# Interface edits in a minibinder against a Schistosoma phosphatidylcholine transfer protein

The binder covers a largely hydrophobic surface of the putative phosphatidylcholine transfer protein from Schistosoma, formed by strands, helices and connecting loops, with polar and charged side chains interspersed. All structures and outcomes here are computed: a prediction, not an assay, decides how each design ranks.

Target sequence: MEIFKLGEVGPPKDDDFHRFKNFVKDETNWKRRHKKKNVEVFTRSTLHTNMKMIKVVAIFPDVSSHVIYDMLHDNNYRSSWDNTMRESTEICRITWNCYIEHFGCRFQYILTFVVRAPFAFANRDFVLLRAWQPYEHEYIIFNRSVFHKKVPPRSEYVRALTFITGYVITALSPVSCQLMYLTQNDPRE

Starting binder, 86 residues: MKRRFTMSEYYRKRYRKNDRRYYYIREFLQLLNFVSYALFLFSAGRYVRDDDDYREYKKVLDEFLKKVFELFEKVRKKYEERKERR

Co-folded model of the target and the binder:
């Protein structure tokens, strides 16, 4: 099932956040690939692409949901932990909780340190609709690719696609939380 | 968002002494990012190939996921050791 149609531009509604959360929390049709203590990793196939969808569930028994949310939500802070970020620029704000951004990625860094590939691939960039919603005991953040006339493809990047990438951060207590991460991308060529 | 502070603001005021409190979380978030990028990299050259290529794809993905899971465990163990040393 496709959570959002690829390329649609427009602010998510409350129902879209609930659909994302329900999809991420649904335990059916996932294959567990890893389970150790506080971290589980799952994969799933979908019909709209041959790219795998991946879900990671993590429990932080001594970190509040607020802290995890701030670290993920604050783009100024992202450069302190995201070594793959080459650039990030807000293109336009749609609503108080939704904007479109351009994100450039150092793909070669991943090749060298994670994959150990013997060759180089071009860096990738994305044009993303990013949306978030705080709730009483939970935060939701997600991104998906959109097309924007003011951000045409650039020669230094291959324009990649995000079908969905996002987080559900649930308070388990005032000082503990669960993080669920979902991602499905197409790197394109 | 009702009560929140940005990590950028907090970081500048308090970070020099307390950076280690968030070190493992930053490493964990980086690993999530790596999962997103690295896995689709293995797929790039196999996209739109026949069904046999898809099965080989799955095998490569499984091996790579095992490596990533080992890294998650290393970060988690550092996090738990840091708590206990305190």
């Amino acid at each position: 099932m496709e959570i959002f149609k690829l390329g649609e531009v427009g602010p998510p509604k409350d129902d879209d956040f609930h659909r994302f959360k329900n999809f991420v929390k649904d335990e059916t049709n996932w294959k567990r690939r890893h389970k150790k203590k506080n971290v589980e990793v799952f994969t799933r196939s979908t019909l709209h692409t041959n790219m795998k969808m991946i879900k990671v569930v993590a429990i932080f028994p001594d970190v509040s949901s607020h802290v995890i949310y701030d670290m993920l939500h604050d783009n100024n802070y992202r450069s302190s932990w995201d070594n793959t970020m080459r650039e990030s620029t807000e293109i336009c704000r749609i609503t108080w909780n939704c904007y479109i951004e351009h994100f450039g990625c150092r793909f070669q860094y991943i090749l060298t340190f994670v994959v150990r590939a013997p060759f180089a691939f071009a860096n990738r960039d994305f044009v993303l609709l990013r949306a978030w919603q705080p709730y009483e005991h939970e935060y939701i953040i997600f991104n998906r690719s959109v097309f924007h006339k003011k951000v045409p493809p650039r020669s230094e990047y291959v324009r990649a696609l995000t079908f969905i990438t996002g987080y559900v951060i649930t308070a388990l207590s005032p000082v503990s939380c669960q993080l669920m991460y979902l991602t499905q991308n197409d790197p394109r060529e | 968002m009702k009560r929140r502070f940005t990590m950028s603001e907090y970081y500048r005021k308090r970070y020099r002494k307390n950076d280690r409190r968030y070190y493992y979380i930053r490493e964990f978030l980086q690993l999530l990012n790596f999962v997103s990028y690295a896995l689709f990299l293995f797929s790039a050259g196999r996209y739109v190939r026949d069904d046999d290529d898809y099965r080989e794809y799955k095998k490569v993905l499984d091996e790579f996921l095992k490596k990533v899971f080992e890294l998650f465990e290393k970060v988690r163990k550092k996090y738990e050791e840091r708590k206990e040393r305190r």

The binder's second helix supplies most of the starting contacts, and its third helix adds the rest. Each design is made from, and compared with, the parent sequence, meaning the best design so far.

## L29F+L32F+Y47R

L29F+L32F+Y47R, all in helix 2, is predicted to be severely damaging. In the parent sequence, binder L29 rests against target M71, L72 and W81, binder L32 meets target V56 and Y181, and binder Y47 has no stable partner. The edited binder cannot be placed reliably, so its contacts are unknown. Two phenyl rings may overfill sites that accommodate leucine.

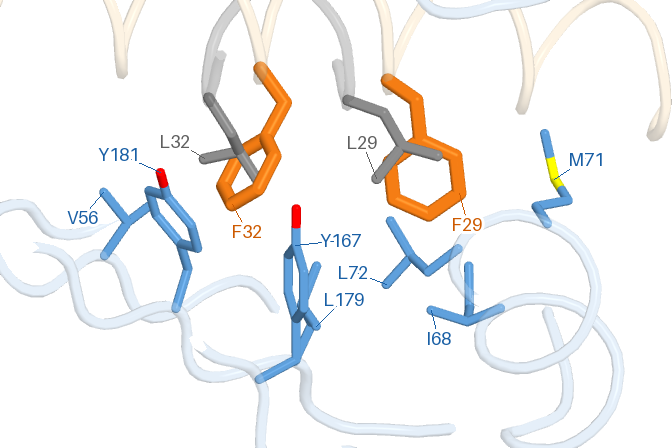
Binder edits L29F and L32F near target M71, L72, V56 and Y181, with old side chains gray, new ones orange and target residues blue. Dashes in these pictures mark polar contacts in a single prediction; the discussion ignores those that don't recur across predictions.

## F34Q+E84R

F34Q+E84R is predicted to be tolerated, ranking about level with the parent sequence, which is retained. Binder F34, in helix 2, lies against target T84, Y109 and V114; glutamine meets target F113 instead as the binder shifts. Binder position 84, in helix 3, makes no lasting contact in either form. New hydrogen bonds elsewhere, to target D62 and D70, may offset the lost aromatic packing.

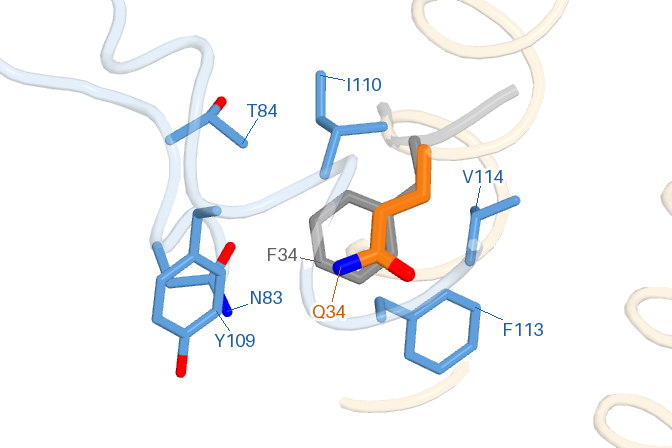
Binder edit F34Q beside target T84, Y109, F113 and V114.

## Q30K+F40M+R76M

With Q30K+F40M+R76M the modelled interface improves, and this design becomes the parent sequence. In helix 2, binder K30 gives up glutamine's hydrogen bond to the target N83 backbone, while the flexible M40 preserves phenylalanine's contacts with target F107, N185 and P187. In helix 3, R76M replaces a positive charge near target K37 with nonpolar packing against target V39. Relief of repulsion is a plausible contribution, although no edit is tested alone.

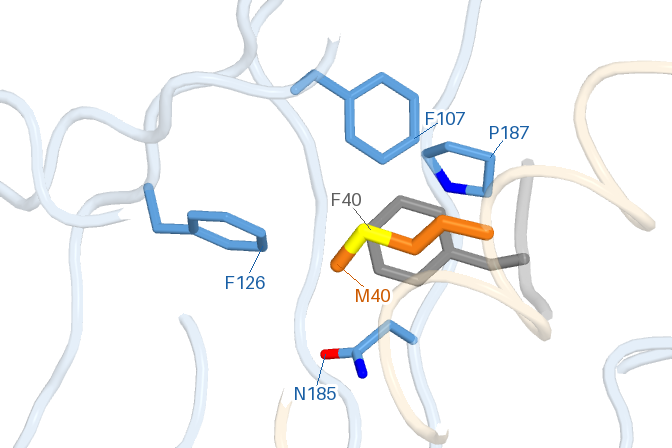
Binder edit F40M among target F107, F126, N185 and P187.

## L32F+Y47M

L32F+Y47M ranks lower and is not kept. Binder F32 retains leucine's contacts with target V56 and Y181 and also reaches Y167 and L179, but nearby binder S36 stops packing against target T183. Y47M keeps contact with target E189 and loses R188. The larger ring at 32 may displace its own helix despite touching more of the target.

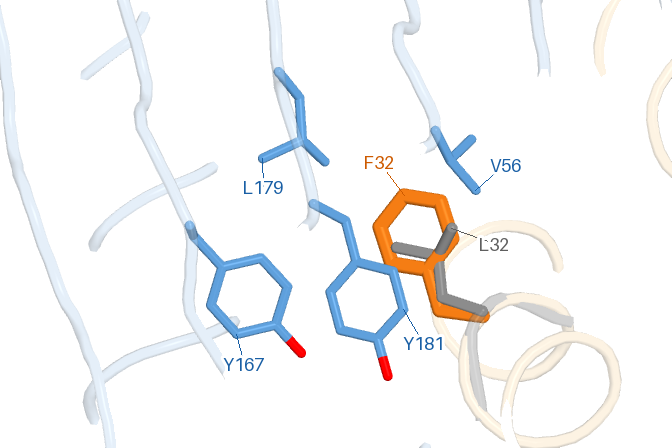
Binder edit L32F facing target V56, Y167, L179 and Y181.

## S36K+E84R

S36K+E84R is predicted to be advantageous, and both edits are carried forward. Binder S36, in helix 2, hydrogen-bonds to target T183 and N185; lysine instead lies against both, bringing its charge near target R78. Binder R84 still has no regular partner. The long lysine chain may fill space well enough to outweigh the lost bonds and the like charge, but the contacts do not clearly explain the gain.

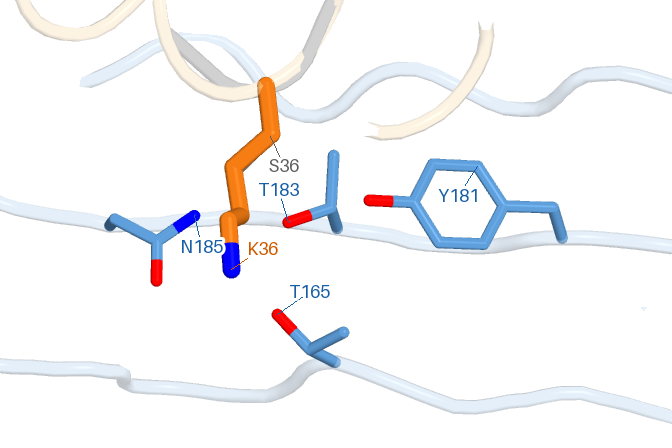
Binder edit S36K with target T165, Y181, T183 and N185.

## Y57W+F64A+F69M

The modelled interface deteriorates sharply with Y57W+F64A+F69M, all in helix 3. Binder Y57 covers target L111, F119 and F121, and binder F64 covers target V114 and V115; neither replacement holds a contact. Binder M69 still meets target H34 and V41, but without the backbone hydrogen bond to H34. Uncovering the hydrophobic patch beneath positions 57 and 64 is the likeliest cost.

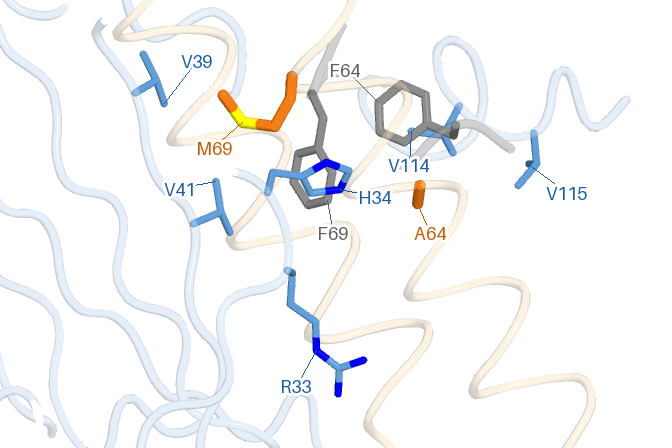
Binder edits F69M and F64A near target H34, V41, V114 and V115.

## A44S+F72H

A44S+F72H ranks far lower than the parent sequence. Binder A44, in helix 2, nestles against target F107, F121 and P187, whereas serine only grazes the latter two. In helix 3, F72H exchanges target V39 and V41 for F60, and the binder changes position. Both edits put more polar groups against nonpolar surface, which probably makes their burial less favorable.

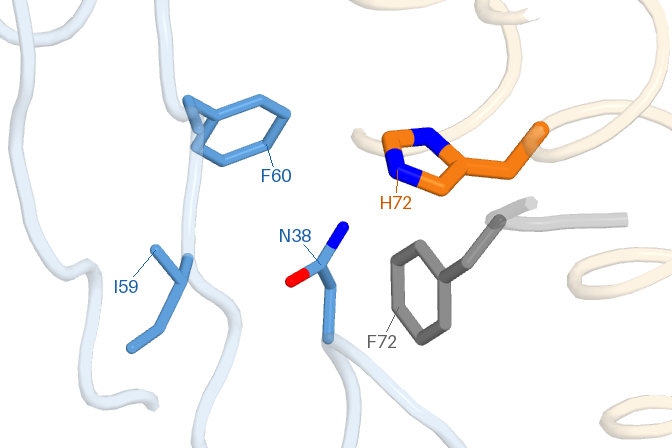
Binder edit F72H near target N38, I59 and F60, with the old binder superimposed on the new pose.

## R21D+E80D

R21D+E80D is predicted to improve binding and becomes the parent sequence. Binder position 21, in helix 2, has no persistent contact before or after. In helix 3, binder E80 brushes target N38 and P61, while D80 sits near the like charge of target D62. These local contacts do not explain the gain. The effect may be indirect, since binder L29, N33 and F34 pick up packing against target M71, W81 and Y109, respectively, although other contacts disappear.

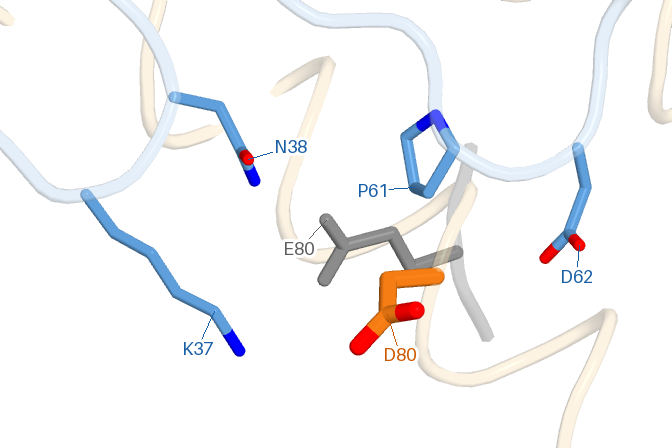
Binder edit E80D beside target K37, N38, P61 and D62.

## R26Q+F64A+L71F

R26Q+F64A+L71F is predicted to impair binding greatly. In helix 2, R26Q trades packing against target S80 and W81 for packing and a hydrogen bond with target Y77. Binder F64 spans target I110, V114 and V115, but alanine scarcely reaches V114. Binder position 71 stays out of steady contact. A second large decline involving F64A suggests that this ring matters, though other edits accompany it both times.

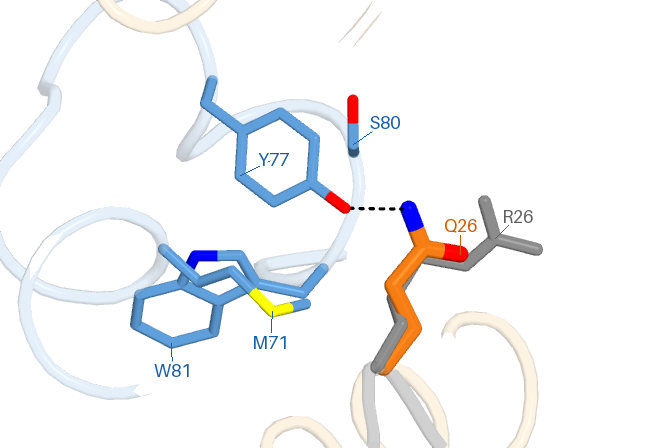
Binder edit R26Q with target M71, Y77, S80 and W81.

## F34Q+V48R+D50K

The design carrying F34Q+V48R+D50K ranks much lower. Binder Q34 keeps contact with target I110 but loses Y109. In the loop after helix 2, V48R removes a marginal contact with target F121, and binder position 50 remains without a partner. Because F34Q is tolerated in an earlier background, the more positive loop may contribute; the direct contacts hardly account for so large a drop.

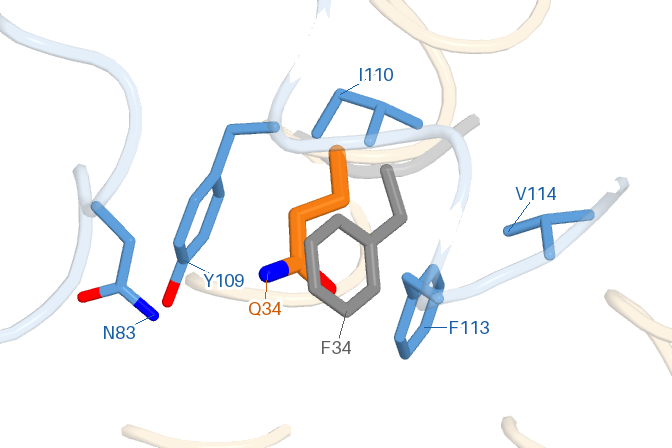
Binder edit F34Q near target Y109, I110, F113 and V114.

## F34Q+S43D

F34Q+S43D is predicted to be damaging. Binder Q34 again holds target I110 and releases Y109. Further along helix 2, binder D43 touches target M51 and P187, as serine does. Placing a carboxylate against these nonpolar residues may carry a desolvation cost, which cannot be separated from the loss of the ring at 34.

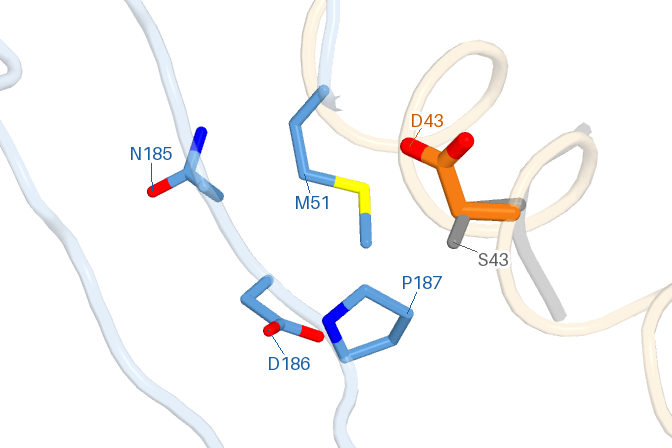
Binder edit S43D beside target M51, N185, D186 and P187.

## L39Q+V48R+K83A

With L39Q+V48R+K83A, the modelled interface deteriorates. Binder Q39, in helix 2, keeps leucine's contact with target I54 and adds a hydrogen bond to the target N185 backbone. Binder R48 leaves target F121 for a salt bridge with E189, and K83A, in helix 3, preserves contact with target D62. The new polar bonds may not repay the cost of shedding water, and binder Y57 also loses target L111.

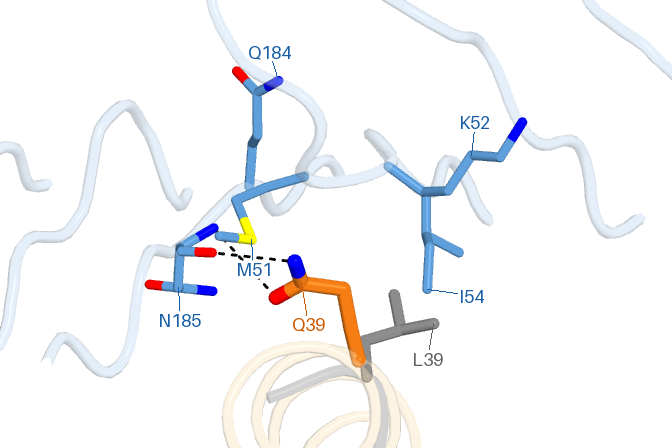
Binder edit L39Q among target M51, K52, I54 and N185.

## Y22R+L32Y+E73I

Y22R+L32Y+E73I ranks far below the parent sequence, and no dependable arrangement of the complex emerges. Before editing, binder Y22 contacts target V67, and binder L32 contacts target V56 and Y181. Binder E73, in helix 3, lies against target K36 and V39 and hydrogen-bonds to the V39 backbone. Crowding at position 32 would fit both L32F designs as well, but either other edit could contribute.

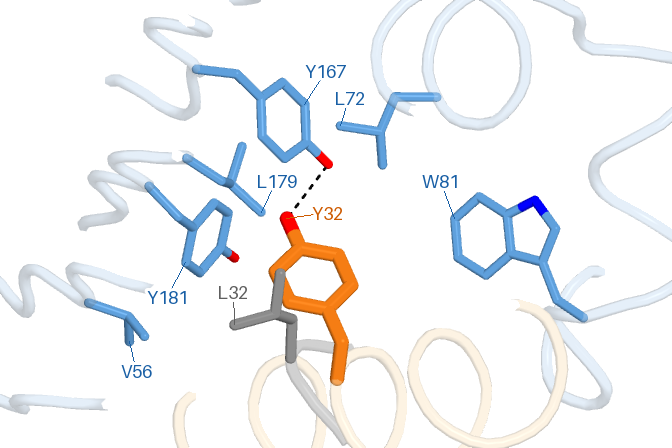
Binder edit L32Y near target V56, Y167, L179 and Y181.

## L41N+V48R

L41N+V48R is predicted to impair binding. Binder L41, in helix 2, sits among target F107, I110, L111 and F121. Asparagine loses I110 but hydrogen-bonds to the backbones of F107 and L111, while binder R48 only skims target E189. Binder Y57 also loses target F119 and F121, suggesting that the amide bonds do not compensate for a loosened hydrophobic cluster.

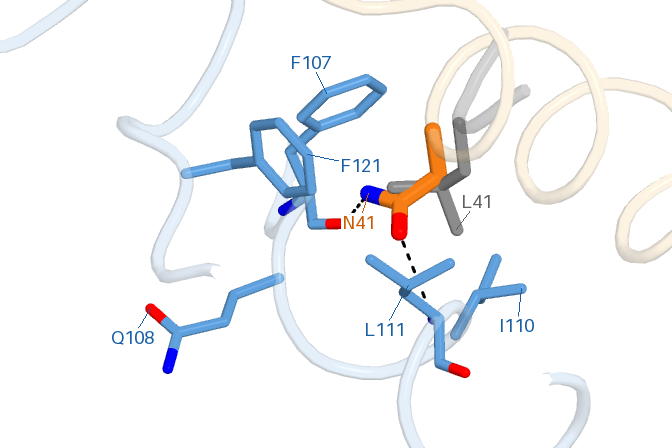
Binder edit L41N among target F107, I110, L111 and F121.

## R3K+L41N

R3K+L41N ranks lower than the parent sequence. Binder position 3, in the N-terminal loop, has no consistent target contact with either side chain. Binder N41 here retains only target F107 from leucine's cluster. Since R3K is conservative and V48R is absent, the loss of leucine is the most likely cause.

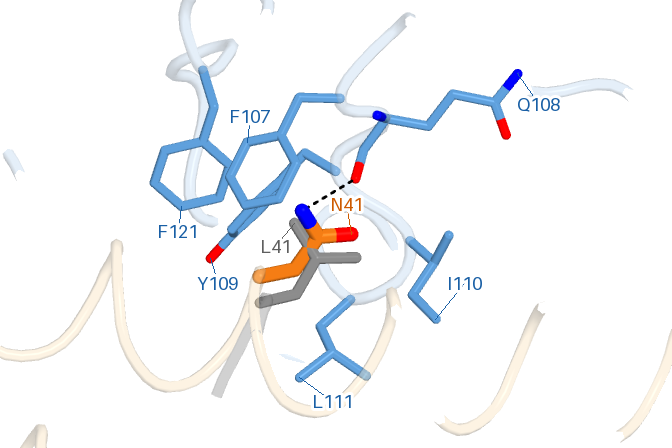
Binder edit L41N with target F107, Y109, I110, L111 and F121.

## N33D+L61M

The modelled interface deteriorates with N33D+L61M. Binder N33, in helix 2, rests on target W81 and hydrogen-bonds to target D82. Aspartate gains a salt bridge with target R78 but brings a negative charge close to D82. In helix 3, L61M merely moves a glancing contact from target L111 to V115. Replacing a hydrogen-bond donor with a repelling carboxylate probably outweighs the salt bridge.

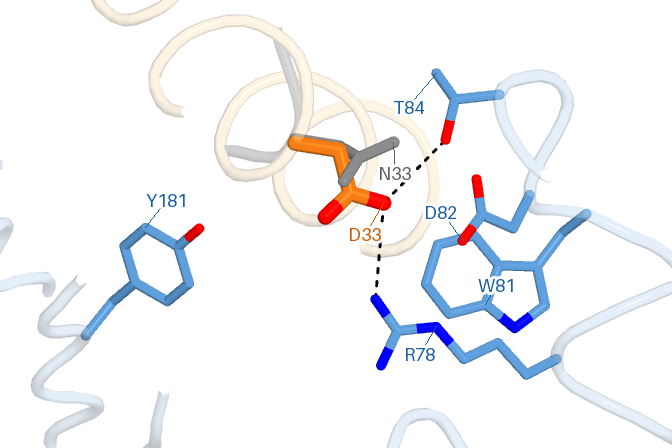
Binder edit N33D beside target R78, W81, D82 and T84.

## The resulting design and the target's preferences

The best design carries R21D+Q30K+S36K+F40M+R76M+E80D+E84R. It ranks far higher than the start, and its interface is predicted with confidence.

Final sequence: MKRRFTMSEYYRKRYRKNDRDYYYIREFLKLLNFVKYALMLFSAGRYVRDDDDYREYKKVLDEFLKKVFELFEKVMKKYDERKRRR

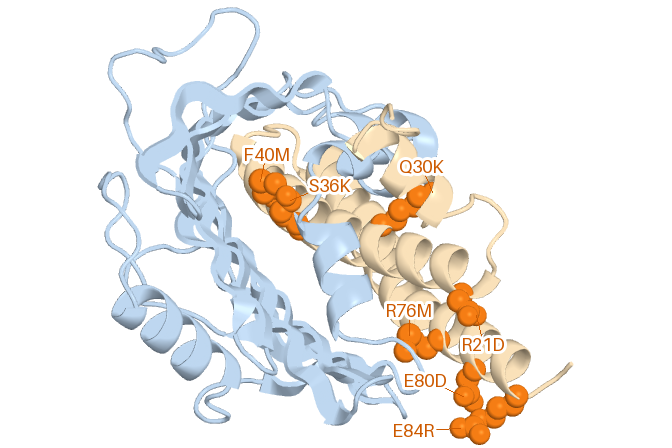
The final complex, with the target pale blue, the binder pale orange and side chains that differ from the start as orange spheres.

The predictions favor a closely fitted, mostly hydrophobic helix 2. This means leucine at binder positions 29 and 32, leucine at 41 and alanine at 44 against the target F107 and F121 patch, and a neutral hydrogen-bond donor at 33 facing target D82. Helix 3 appears to need its aromatic cover: binder Y57 over target L111, F119 and F121, binder F64 over target I110, V114 and V115, and binder F72 over target V39, V41 and V56. Methionine at binder positions 40 and 76 and lysine at 36 accompany gains, although all these preferences are inferred from combined edits.

The predictions disfavor designs with aromatic rings at binder position 32, alanine at 64, arginine at 48, aspartate at 33 or 43, or more polar side chains at 39, 41, 44 and 72. On this surface, they generally favor preserving nonpolar packing over exchanging it for an extra hydrogen bond or salt bridge.